# Designing a nanobody against a Sphingomonadales chemotaxis protein

The target, a chemotaxis protein from Sphingomonadales (possibly one domain of it): MSAPAISVASPELGEALAGELERASRLLGELAFELGSDETTLRRHLTGLQSIDHVTQIMLNIATVLRAGEGTDQLAGVTLEDVAGRLRASLN

The starting nanobody, numbered sequentially rather than by an antibody scheme: QVQLVESGGGLVQAGGSLRLSCAASGSISSAFLMGWYRQAPGKQRELVATIFSGGLTLYADSVKGRFTISRDNAKNTVYLQMNSLKPEDTAVYYCRHLAYDGGDWELYWGQGTQVTVSS

The two are predicted to dock like this:
């Protein structure tokens, strides 16, 4: 049985939302660059950099879902297993 | 013990391209981040590009659009594709890995590879 609840946004809105997530990802990347530019700062903020890396991938995975069209497996491009699992559980 | 080995440096004319590689030898778990720094004579070492294990890539403003970082996690290898090279890109390029060695997170550095861009 397909999961029709996953098709709740128009293609135009889905593209716009994905774009905002990508913009947010780029802003976090700029912060990560500053925190990782200096070895002392990198060592001090290692846990934060790991979080930025993870959050960025969550946002990009959601952007992929928002761009997937109706009638496809919208989760096929999701690479993080925990994100895919939580999203699949929500659809039932 | 872990050693990082750079290759691909050399002399190139402005506008040309080079591809740097850096492979980890020895026993190392998958690196959290891999990256490239460069140091020109008389200047401080600066970050050029970094790639995280999750796929995030970061670039210095001076190289955005010209350089592309990538990694092969199975080989613990990082690459830097350098296009549209300029004389100001002349420097010794060092690769860096941050990886867990079983006891702590360690920064590993390569010995460096010279890149010289002639006008």
């Amino acid at each position: 049985m397909s999961a029709p609840a996953i098709s709740v946004a128009s293609p135009e809105l889905g593209e716009a939302l994905a774009g905002e997530l990508e913009r947010a990802s780029r802003l976090l990347g700029e912060l990560a660059f500053e925190l990782g530019s200096d070895e002392t700062t990198l060592r001090r903020h290692l846990t934060g950099l790991q979080s930025i890396d993870h959050v960025t991938q969550i946002m990009l995975n959601i952007a992929t879902v928002l761009r997937a069209g109706e009638g496809t497996d919208q989760l096929a491009g999701v690479t993080l297993e925990d994100v895919a699992g939580r999203l699949r559980a929500s659809l039932n | 013990q872990v050693q990082l080995v750079e290759s691909g440096g050399g002399l190139v004319q402005a506008g040309g391209s080079l591809r740097l590689s850096c492979a980890a030898s020895g026993s190392i778990s998958s690196a959290f981040l891999m990256g490239w720094y460069r140091q020109a004579p008389g200047k401080q070492r600066e970050l050029v590009a970094t790639i995280f294990s999750g796929g995030l890539t970061l670039y210095a403003d001076s190289v955005k659009g010209r350089f592309t970082i990538s990694r092969d996690n199975a080989k613990n290898t990082v690459y830097l594709q350098m296009n549209s090279l300029k004389p100001e890109d002349t420097a010794v390029y060092y690769c860096r890995h941050l990886a867990y060695d079983g006891g702590d997170w360690e920064l590993y550095w390569g010995q460096g590879t010279q890149v010289t861009v002639s006008s």

All structures and binding effects described here come from prediction, not measurement.

## 1. Positions 55 and 56

The first mutant changes the binder's glycine 55 to histidine and leucine 56 to tyrosine. Both original residues sit in the CDR2 loop and only graze the target, around its Asp53 and Gln57. The pair is predicted to destabilize the complex severely. No reliable pose emerges, perhaps because two rings crowd the loop, and the starting design remains the current lead.

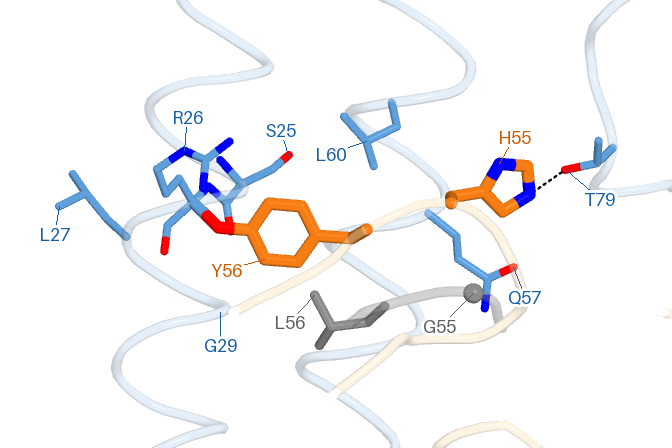
Glycine 55 to histidine and leucine 56 to tyrosine near target Gly29 and Gln57, with old side chains gray, new ones orange and target residues blue. Throughout, dashed lines are the polar contacts of just the one model drawn; only those that persist from model to model count as bonds in the text.

## 2. Positions 55 and 98

Glycine 55 to histidine returns, now with leucine 98 to histidine in CDR3, where the leucine rests against target Leu46. This too is predicted to be very damaging, and the binder cannot be placed with confidence. A polar ring may be a poor partner for Leu46, though His55, common to both mutants so far, could equally be responsible.

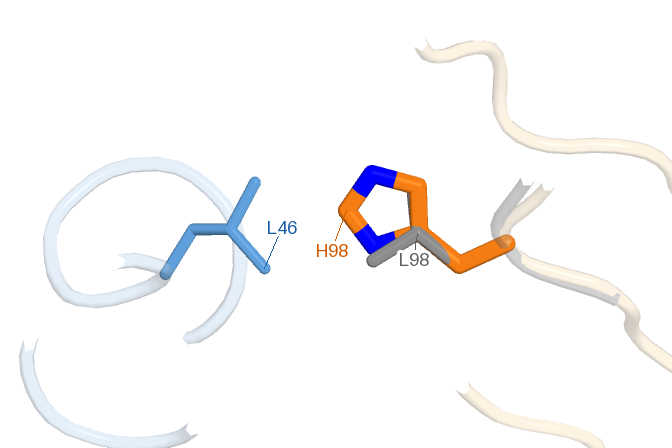
Leucine 98 to histidine beside target Leu46, overlaid on the earlier pose.

## 3. Positions 54 and 59

Two CDR2 mutations follow: glycine 54 to alanine and tyrosine 59 to phenylalanine. The Gly54 backbone hydrogen-bonds to target Asp53 and Gln57, while Tyr59 brushes target Phe33. The mutant is predicted to stabilize the complex and becomes the current lead.

Ala54 keeps the bond to Asp53 and also packs against it, and the backbones of binder Ser53 and Gly55 now bond to the same aspartate. Binder Leu33 reaches target Leu42, though binder Tyr37 loses its bond to the target's Gly36 backbone. Phe59 remains peripheral. A better-seated loop around Asp53 may explain the gain, but neither mutation is tested alone.

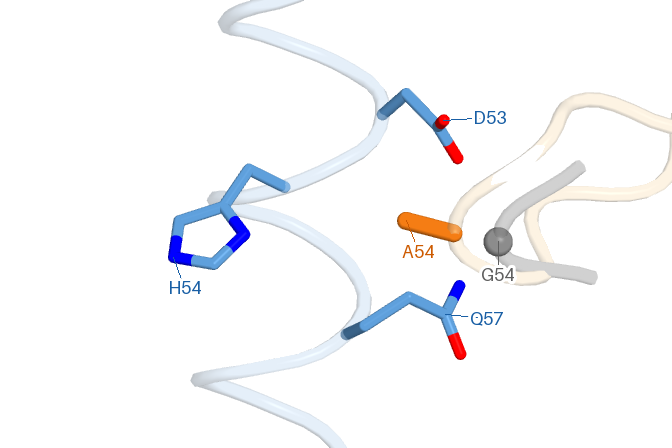
Glycine 54 to alanine beside target Asp53, His54 and Gln57.

## 4. Positions 32, 56 and 107

This mutant combines phenylalanine 32 to leucine, leucine 56 to isoleucine and leucine 107 to isoleucine. Phe32, in CDR1, covers target Leu46, Leu49, Gln50 and Asp53. Leu56 now lies against target Asp53 and Thr56, and Leu107, in CDR3, meets target Glu39. Together the mutations are predicted to destabilize the complex greatly, leaving no dependable pose. All three preserve hydrophobicity, so shape probably matters as well.

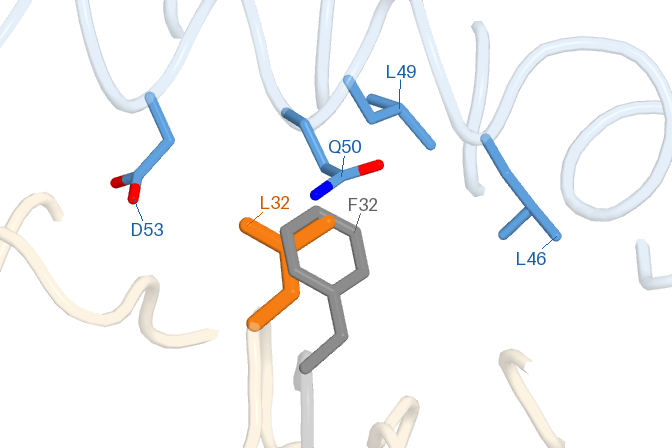
Phenylalanine 32 to leucine among target Leu46, Leu49, Gln50 and Asp53.

## 5. Positions 54, 55 and 56

Here the mutations are alanine 54 to glycine, glycine 55 to asparagine and leucine 56 to asparagine. Each old residue bonds to target Asp53 through its backbone. The result is predicted to be highly damaging, and the binding mode becomes uncertain. Asparagine can form hydrogen bonds, but that may not compensate for disturbing the backbone or losing leucine's packing.

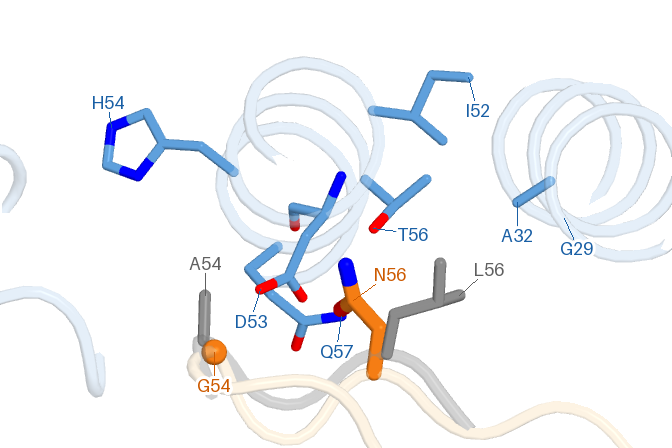
Leucine 56 to asparagine and alanine 54 to glycine near target Asp53 and Thr56, overlaid on the earlier pose.

## 6. Positions 52 and 99

The next mutant takes phenylalanine 52 to methionine and alanine 99 to leucine. Phe52, in CDR2, leans on target Leu49 and Asp53, whereas Ala99 has no lasting target contact. The combination is predicted to be strongly destabilizing.

Met52 holds only Asp53, and Leu99 finds no partner. Binder Ser53 and Gly55 lose their backbone bonds to Asp53 and Ala54 its packing there, which suggests that the loop has loosened.

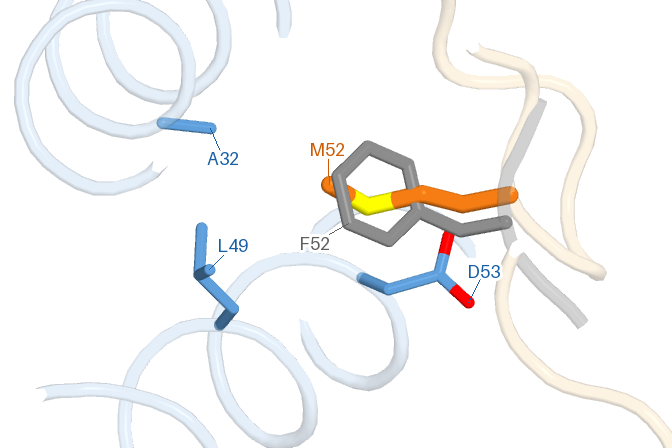
Phenylalanine 52 to methionine near target Ala32, Leu49 and Asp53.

## 7. Positions 32 and 52

Phenylalanine 32 to leucine and phenylalanine 52 to methionine remove two rings that both touch target Leu49 and Asp53. This is predicted to do major damage.

Leu32 no longer reaches target Leu46 or Gln50, and Met52 exchanges target Leu49 for Ala32. New contacts appear at target Glu30, Phe33 and Gly36, but they apparently cannot offset the reduced coverage and a weaker hold of CDR2 on Asp53.

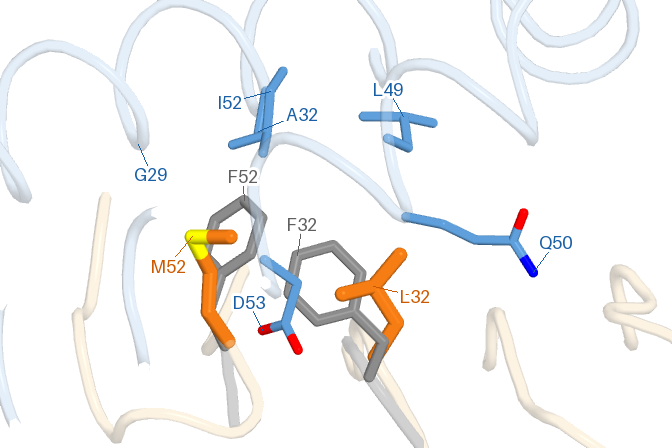
Phenylalanine 32 to leucine and phenylalanine 52 to methionine near target Leu49 and Asp53, with the old binder overlaid on the new pose.

## 8. Positions 32 and 52

The same rings over target Leu49 and Asp53 change again, this time phenylalanine 32 to histidine and phenylalanine 52 to arginine. The mutant is predicted to destabilize the complex sharply and has no convincing pose. Arginine could in principle pair with Asp53, but burying polar groups against the neighboring leucine is probably costly.

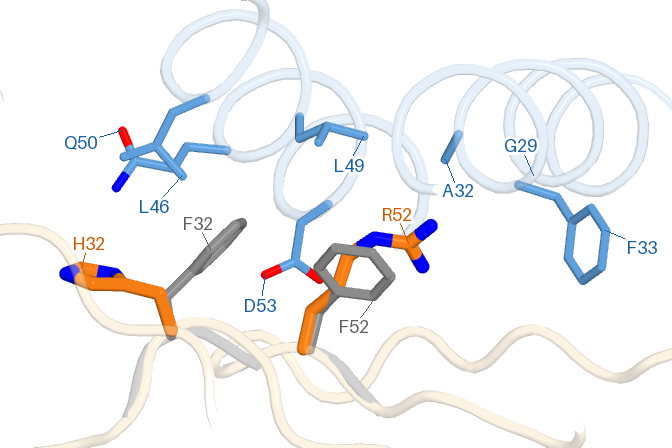
Phenylalanine 32 to histidine and phenylalanine 52 to arginine near target Leu49 and Asp53, overlaid on the earlier pose.

## 9. Positions 56, 99 and 107

Leucine 56 to phenylalanine joins alanine 99 to leucine and leucine 107 to isoleucine. Leu56 contacts target Asp53 and Thr56, Leu107 contacts target Glu39, and Ala99 has no steady partner. The trio is predicted to be severely damaging, with the binder's placement unresolved. A ring may fit poorly at 56, but both companion mutations also occur in earlier damaging mutants.

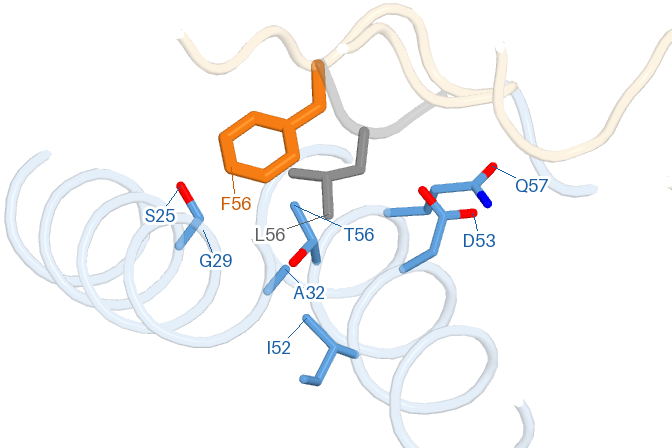
Leucine 56 to phenylalanine near target Asp53, Thr56 and Gln57.

## 10. Positions 52, 54 and 104

This mutant carries phenylalanine 52 to leucine, alanine 54 to asparagine and aspartate 104 to glutamate. Phe52 and Ala54 both press on target Asp53, while Asp104, in CDR3, makes no persistent contact. The set is predicted to destabilize the complex heavily, and no trustworthy pose results. The CDR2 mutations are the likelier cause, since they reshape the surface that meets Asp53.

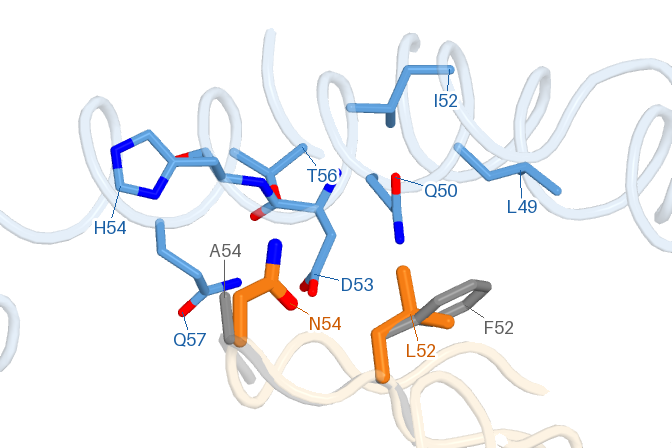
Alanine 54 to asparagine and phenylalanine 52 to leucine around target Asp53, overlaid on the earlier pose.

## 11. Positions 52 and 56

Phenylalanine 52 to histidine and leucine 56 to arginine replace side chains that flank target Asp53 and touch target Leu49 and Thr56, respectively. Heavy damage is predicted, again without a clear binding mode. As in mutant 8, offering the aspartate a positive charge does not seem to replace nonpolar packing.

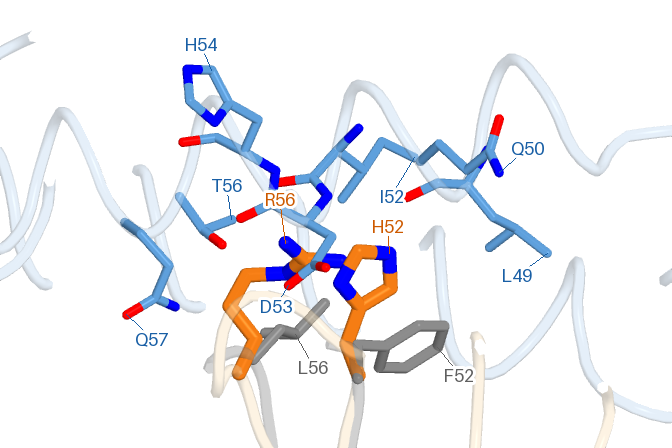
Leucine 56 to arginine and phenylalanine 52 to histidine near target Asp53 and Thr56, overlaid on the earlier pose.

## 12. Positions 54 and 58

Alanine 54 to glycine is now paired with leucine 58 to alanine. Ala54 sits on target Asp53, and Leu58, also in CDR2, spans target Gly29, Ala32 and Phe33. The pair is predicted to be tolerated, with little net change, and is not kept.

Gly54 still bonds to Asp53, although its loop neighbors lose their backbone bonds there. Ala58 retains Gly29 and Phe33, binder Phe52 picks up Ala32, and binder Tyr37 and Leu47 engage target Ser37. These gains may balance the losses. The result also points toward the asparagines as the trouble in mutant 5.

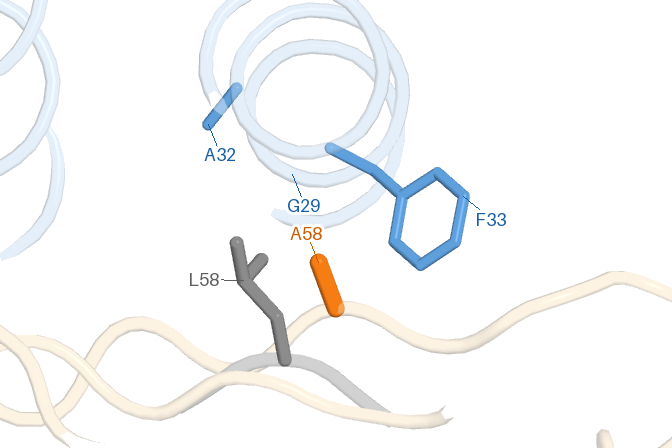
Leucine 58 to alanine beside target Gly29, Ala32 and Phe33.

## 13. Positions 33 and 56

The mutations are leucine 33 to isoleucine and leucine 56 to proline. Leu33, in CDR1, touches target Leu42, and Leu56 bonds to target Asp53 through its backbone. They are predicted to be very damaging, and the model settles on no reliable pose. Proline lacks a backbone amide hydrogen and restricts loop shape, so it plausibly disrupts that bond, though Ile33 may contribute.

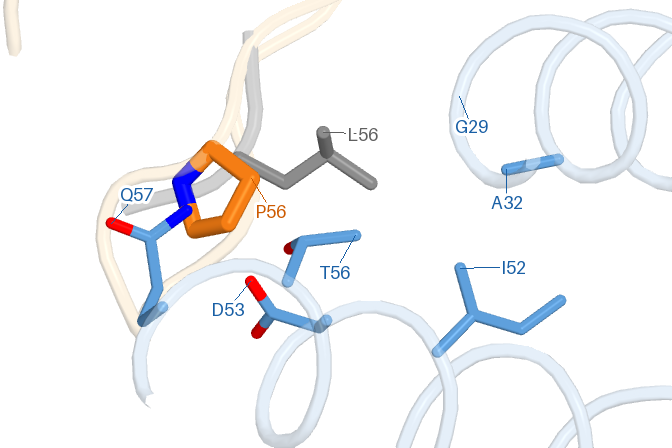
Leucine 56 to proline near target Asp53 and Thr56, overlaid on the earlier pose.

## 14. Positions 29, 52 and 104

Serine 29 to phenylalanine, in CDR1, accompanies phenylalanine 52 to methionine and aspartate 104 to glutamate. Of the old residues, only Phe52 steadily touches the target, at Leu49 and Asp53. This combination is predicted to be advantageous, and all three mutations enter the current lead.

The binder shifts, and Met52 lies against target Gly29, Ile52, Asp53 and Thr56. Binder Leu33 moves from target Leu42 to Leu49, and binder Tyr37 regains its bond to target Gly36. Binder Phe32 leaves target Leu46, and Ala54 gives up its bond to Asp53.

Flexible methionine may suit this new pose, but mutants 6 and 7 show that it is no general improvement. Phe29 and Glu104 make no steady contacts, so their role is unexplained.

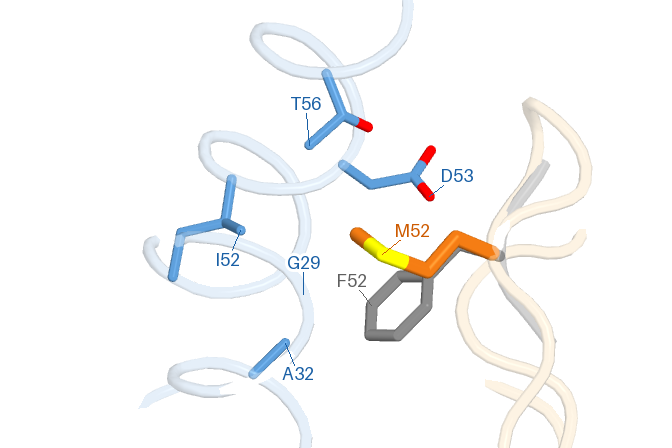
Phenylalanine 52 to methionine near target Gly29, Ile52, Asp53 and Thr56, with the old binder overlaid on the new pose.

## 15. Positions 52 and 56

Next come methionine 52 to phenylalanine and leucine 56 to tyrosine. Met52 occupies the patch around target Ile52, and Leu56 now rests on target Ser25 and Arg26. The mutant is predicted to destabilize the complex drastically, and its pose is uncertain. The shifted interface may lack room for the rings, although Tyr56, also present in mutant 1, could be enough by itself.

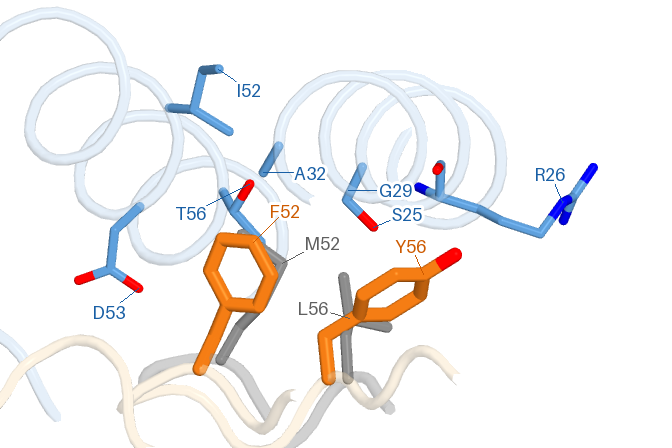
Methionine 52 to phenylalanine and leucine 56 to tyrosine near target Ser25, Arg26 and Ile52.

## 16. Positions 50 and 96

This mutant changes threonine 50 to isoleucine in CDR2 and arginine 96 to tyrosine in CDR3. Thr50 only skims target Phe33, and Arg96 skims target Leu42. The pair is predicted to stabilize the complex and is adopted as the current lead.

Ile50 packs against target Ala32 and Phe33, and Tyr96 against Leu42, while binder Leu33 and Met52 let go of target Leu49 and Gly29, respectively. Each mutation sets a more hydrophobic side chain against a nonpolar patch, a likely source of the gain, though their shares cannot be separated.

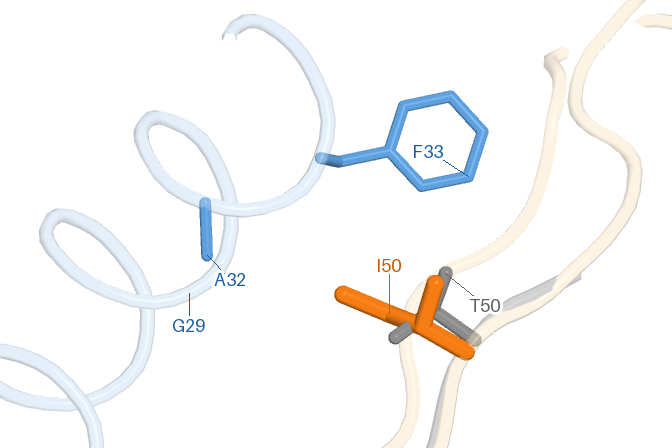
Threonine 50 to isoleucine beside target Gly29, Ala32 and Phe33.

## 17. Positions 32 and 53

Phenylalanine 32 to isoleucine comes with serine 53 to valine. Phe32 covers target Leu49, Gln50 and Asp53. Ser53 bonds to that aspartate through both backbone and side chain, and touches target Gln57. The mutant is predicted to be damaging, though less so than the earlier setbacks.

Ile32 falls short of Leu49, and binder Leu98 loses target Leu42. Val53 keeps the backbone bond and packs on Asp53 and Gln57, but has no hydroxyl to offer the carboxylate. Lost packing and the missing bond probably both count.

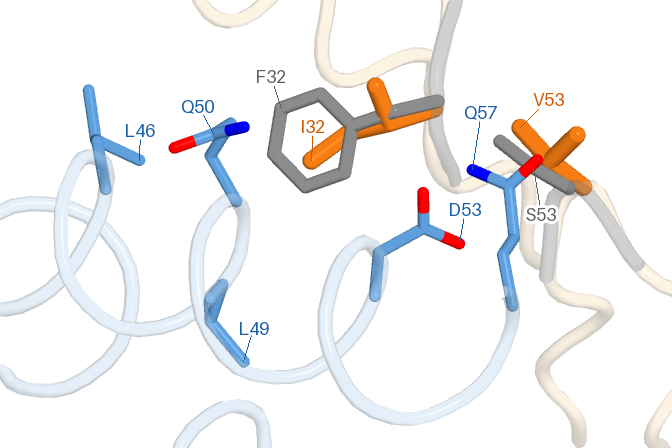
Phenylalanine 32 to isoleucine and serine 53 to valine near target Leu49, Gln50, Asp53 and Gln57.

## 18. Positions 106 and 107

In CDR3, the mutations are glutamate 106 to lysine and leucine 107 to valine. Glu106 brushes target Leu46, and Leu107 lies on target Leu42 and Arg43. Both together are predicted to be tolerated, leaving the current lead in place.

Lys106 stays marginal, and the shorter Val107 keeps only Arg43. This edge seems forgiving, perhaps because binder Tyr96 and Leu98 also cover Leu42 in the current lead.

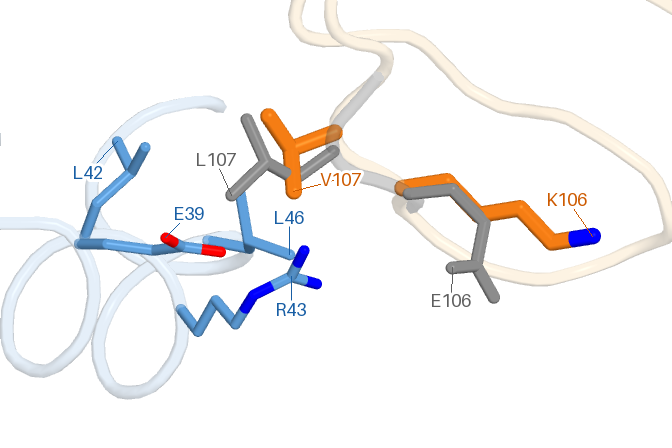
Leucine 107 to valine and glutamate 106 to lysine near target Leu42, Arg43 and Leu46.

## What the predictions favor

The best design is mutant 16, which also carries the mutations of mutants 3 and 14: QVQLVESGGGLVQAGGSLRLSCAASGSIFSAFLMGWYRQAPGKQRELVAIIMSAGLTLFADSVKGRFTISRDNAKNTVYLQMNSLKPEDTAVYYCYHLAYDGGEWELYWGQGTQVTVSS

Its interface is modelled with confidence, and it is predicted to form a far more stable complex than the starting nanobody.

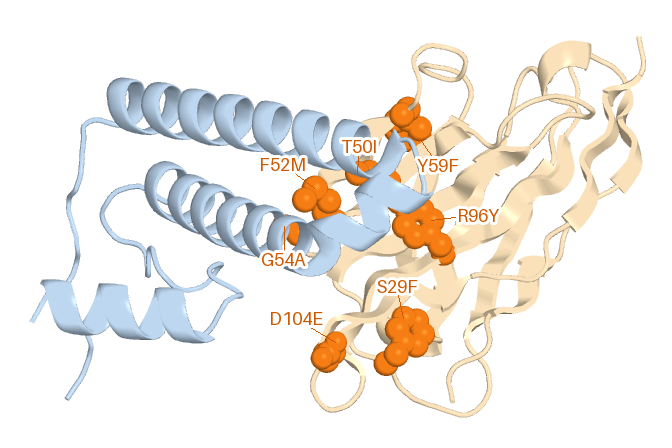
The final complex, with the target pale blue, the binder pale orange and side chains that differ from the start as orange spheres.

The predictions favor nonpolar coverage of the target's helical surface. Binder Leu47, Ile50 and Leu58 gather on target Phe33, while binder Tyr37, Tyr96, Leu98, Trp105 and Leu107 cover the strip formed by target Leu42, Leu46 and Leu49. Phenylalanine is preferred at binder position 32, over target Leu49 and Gln50. Position 52 needs a hydrophobic side chain matched to the pose, here methionine against target Ile52.

The main polar anchor is target Asp53, held by the backbone and hydroxyl of binder Ser53. Small residues at binder positions 54 and 55 appear to suit this loop. Further hydrogen bonds join binder Tyr37 to target Gly36 and binder Trp109 to target Glu39.

The predictions discourage polar or charged residues at binder positions 32 and 52, bulk at 54 and 55, and replacing Leu56, which ends up against target Arg26. Positions 58, 106 and 107 look more permissive. Because every mutant combines mutations, these preferences are inferences and may depend on the neighboring residues.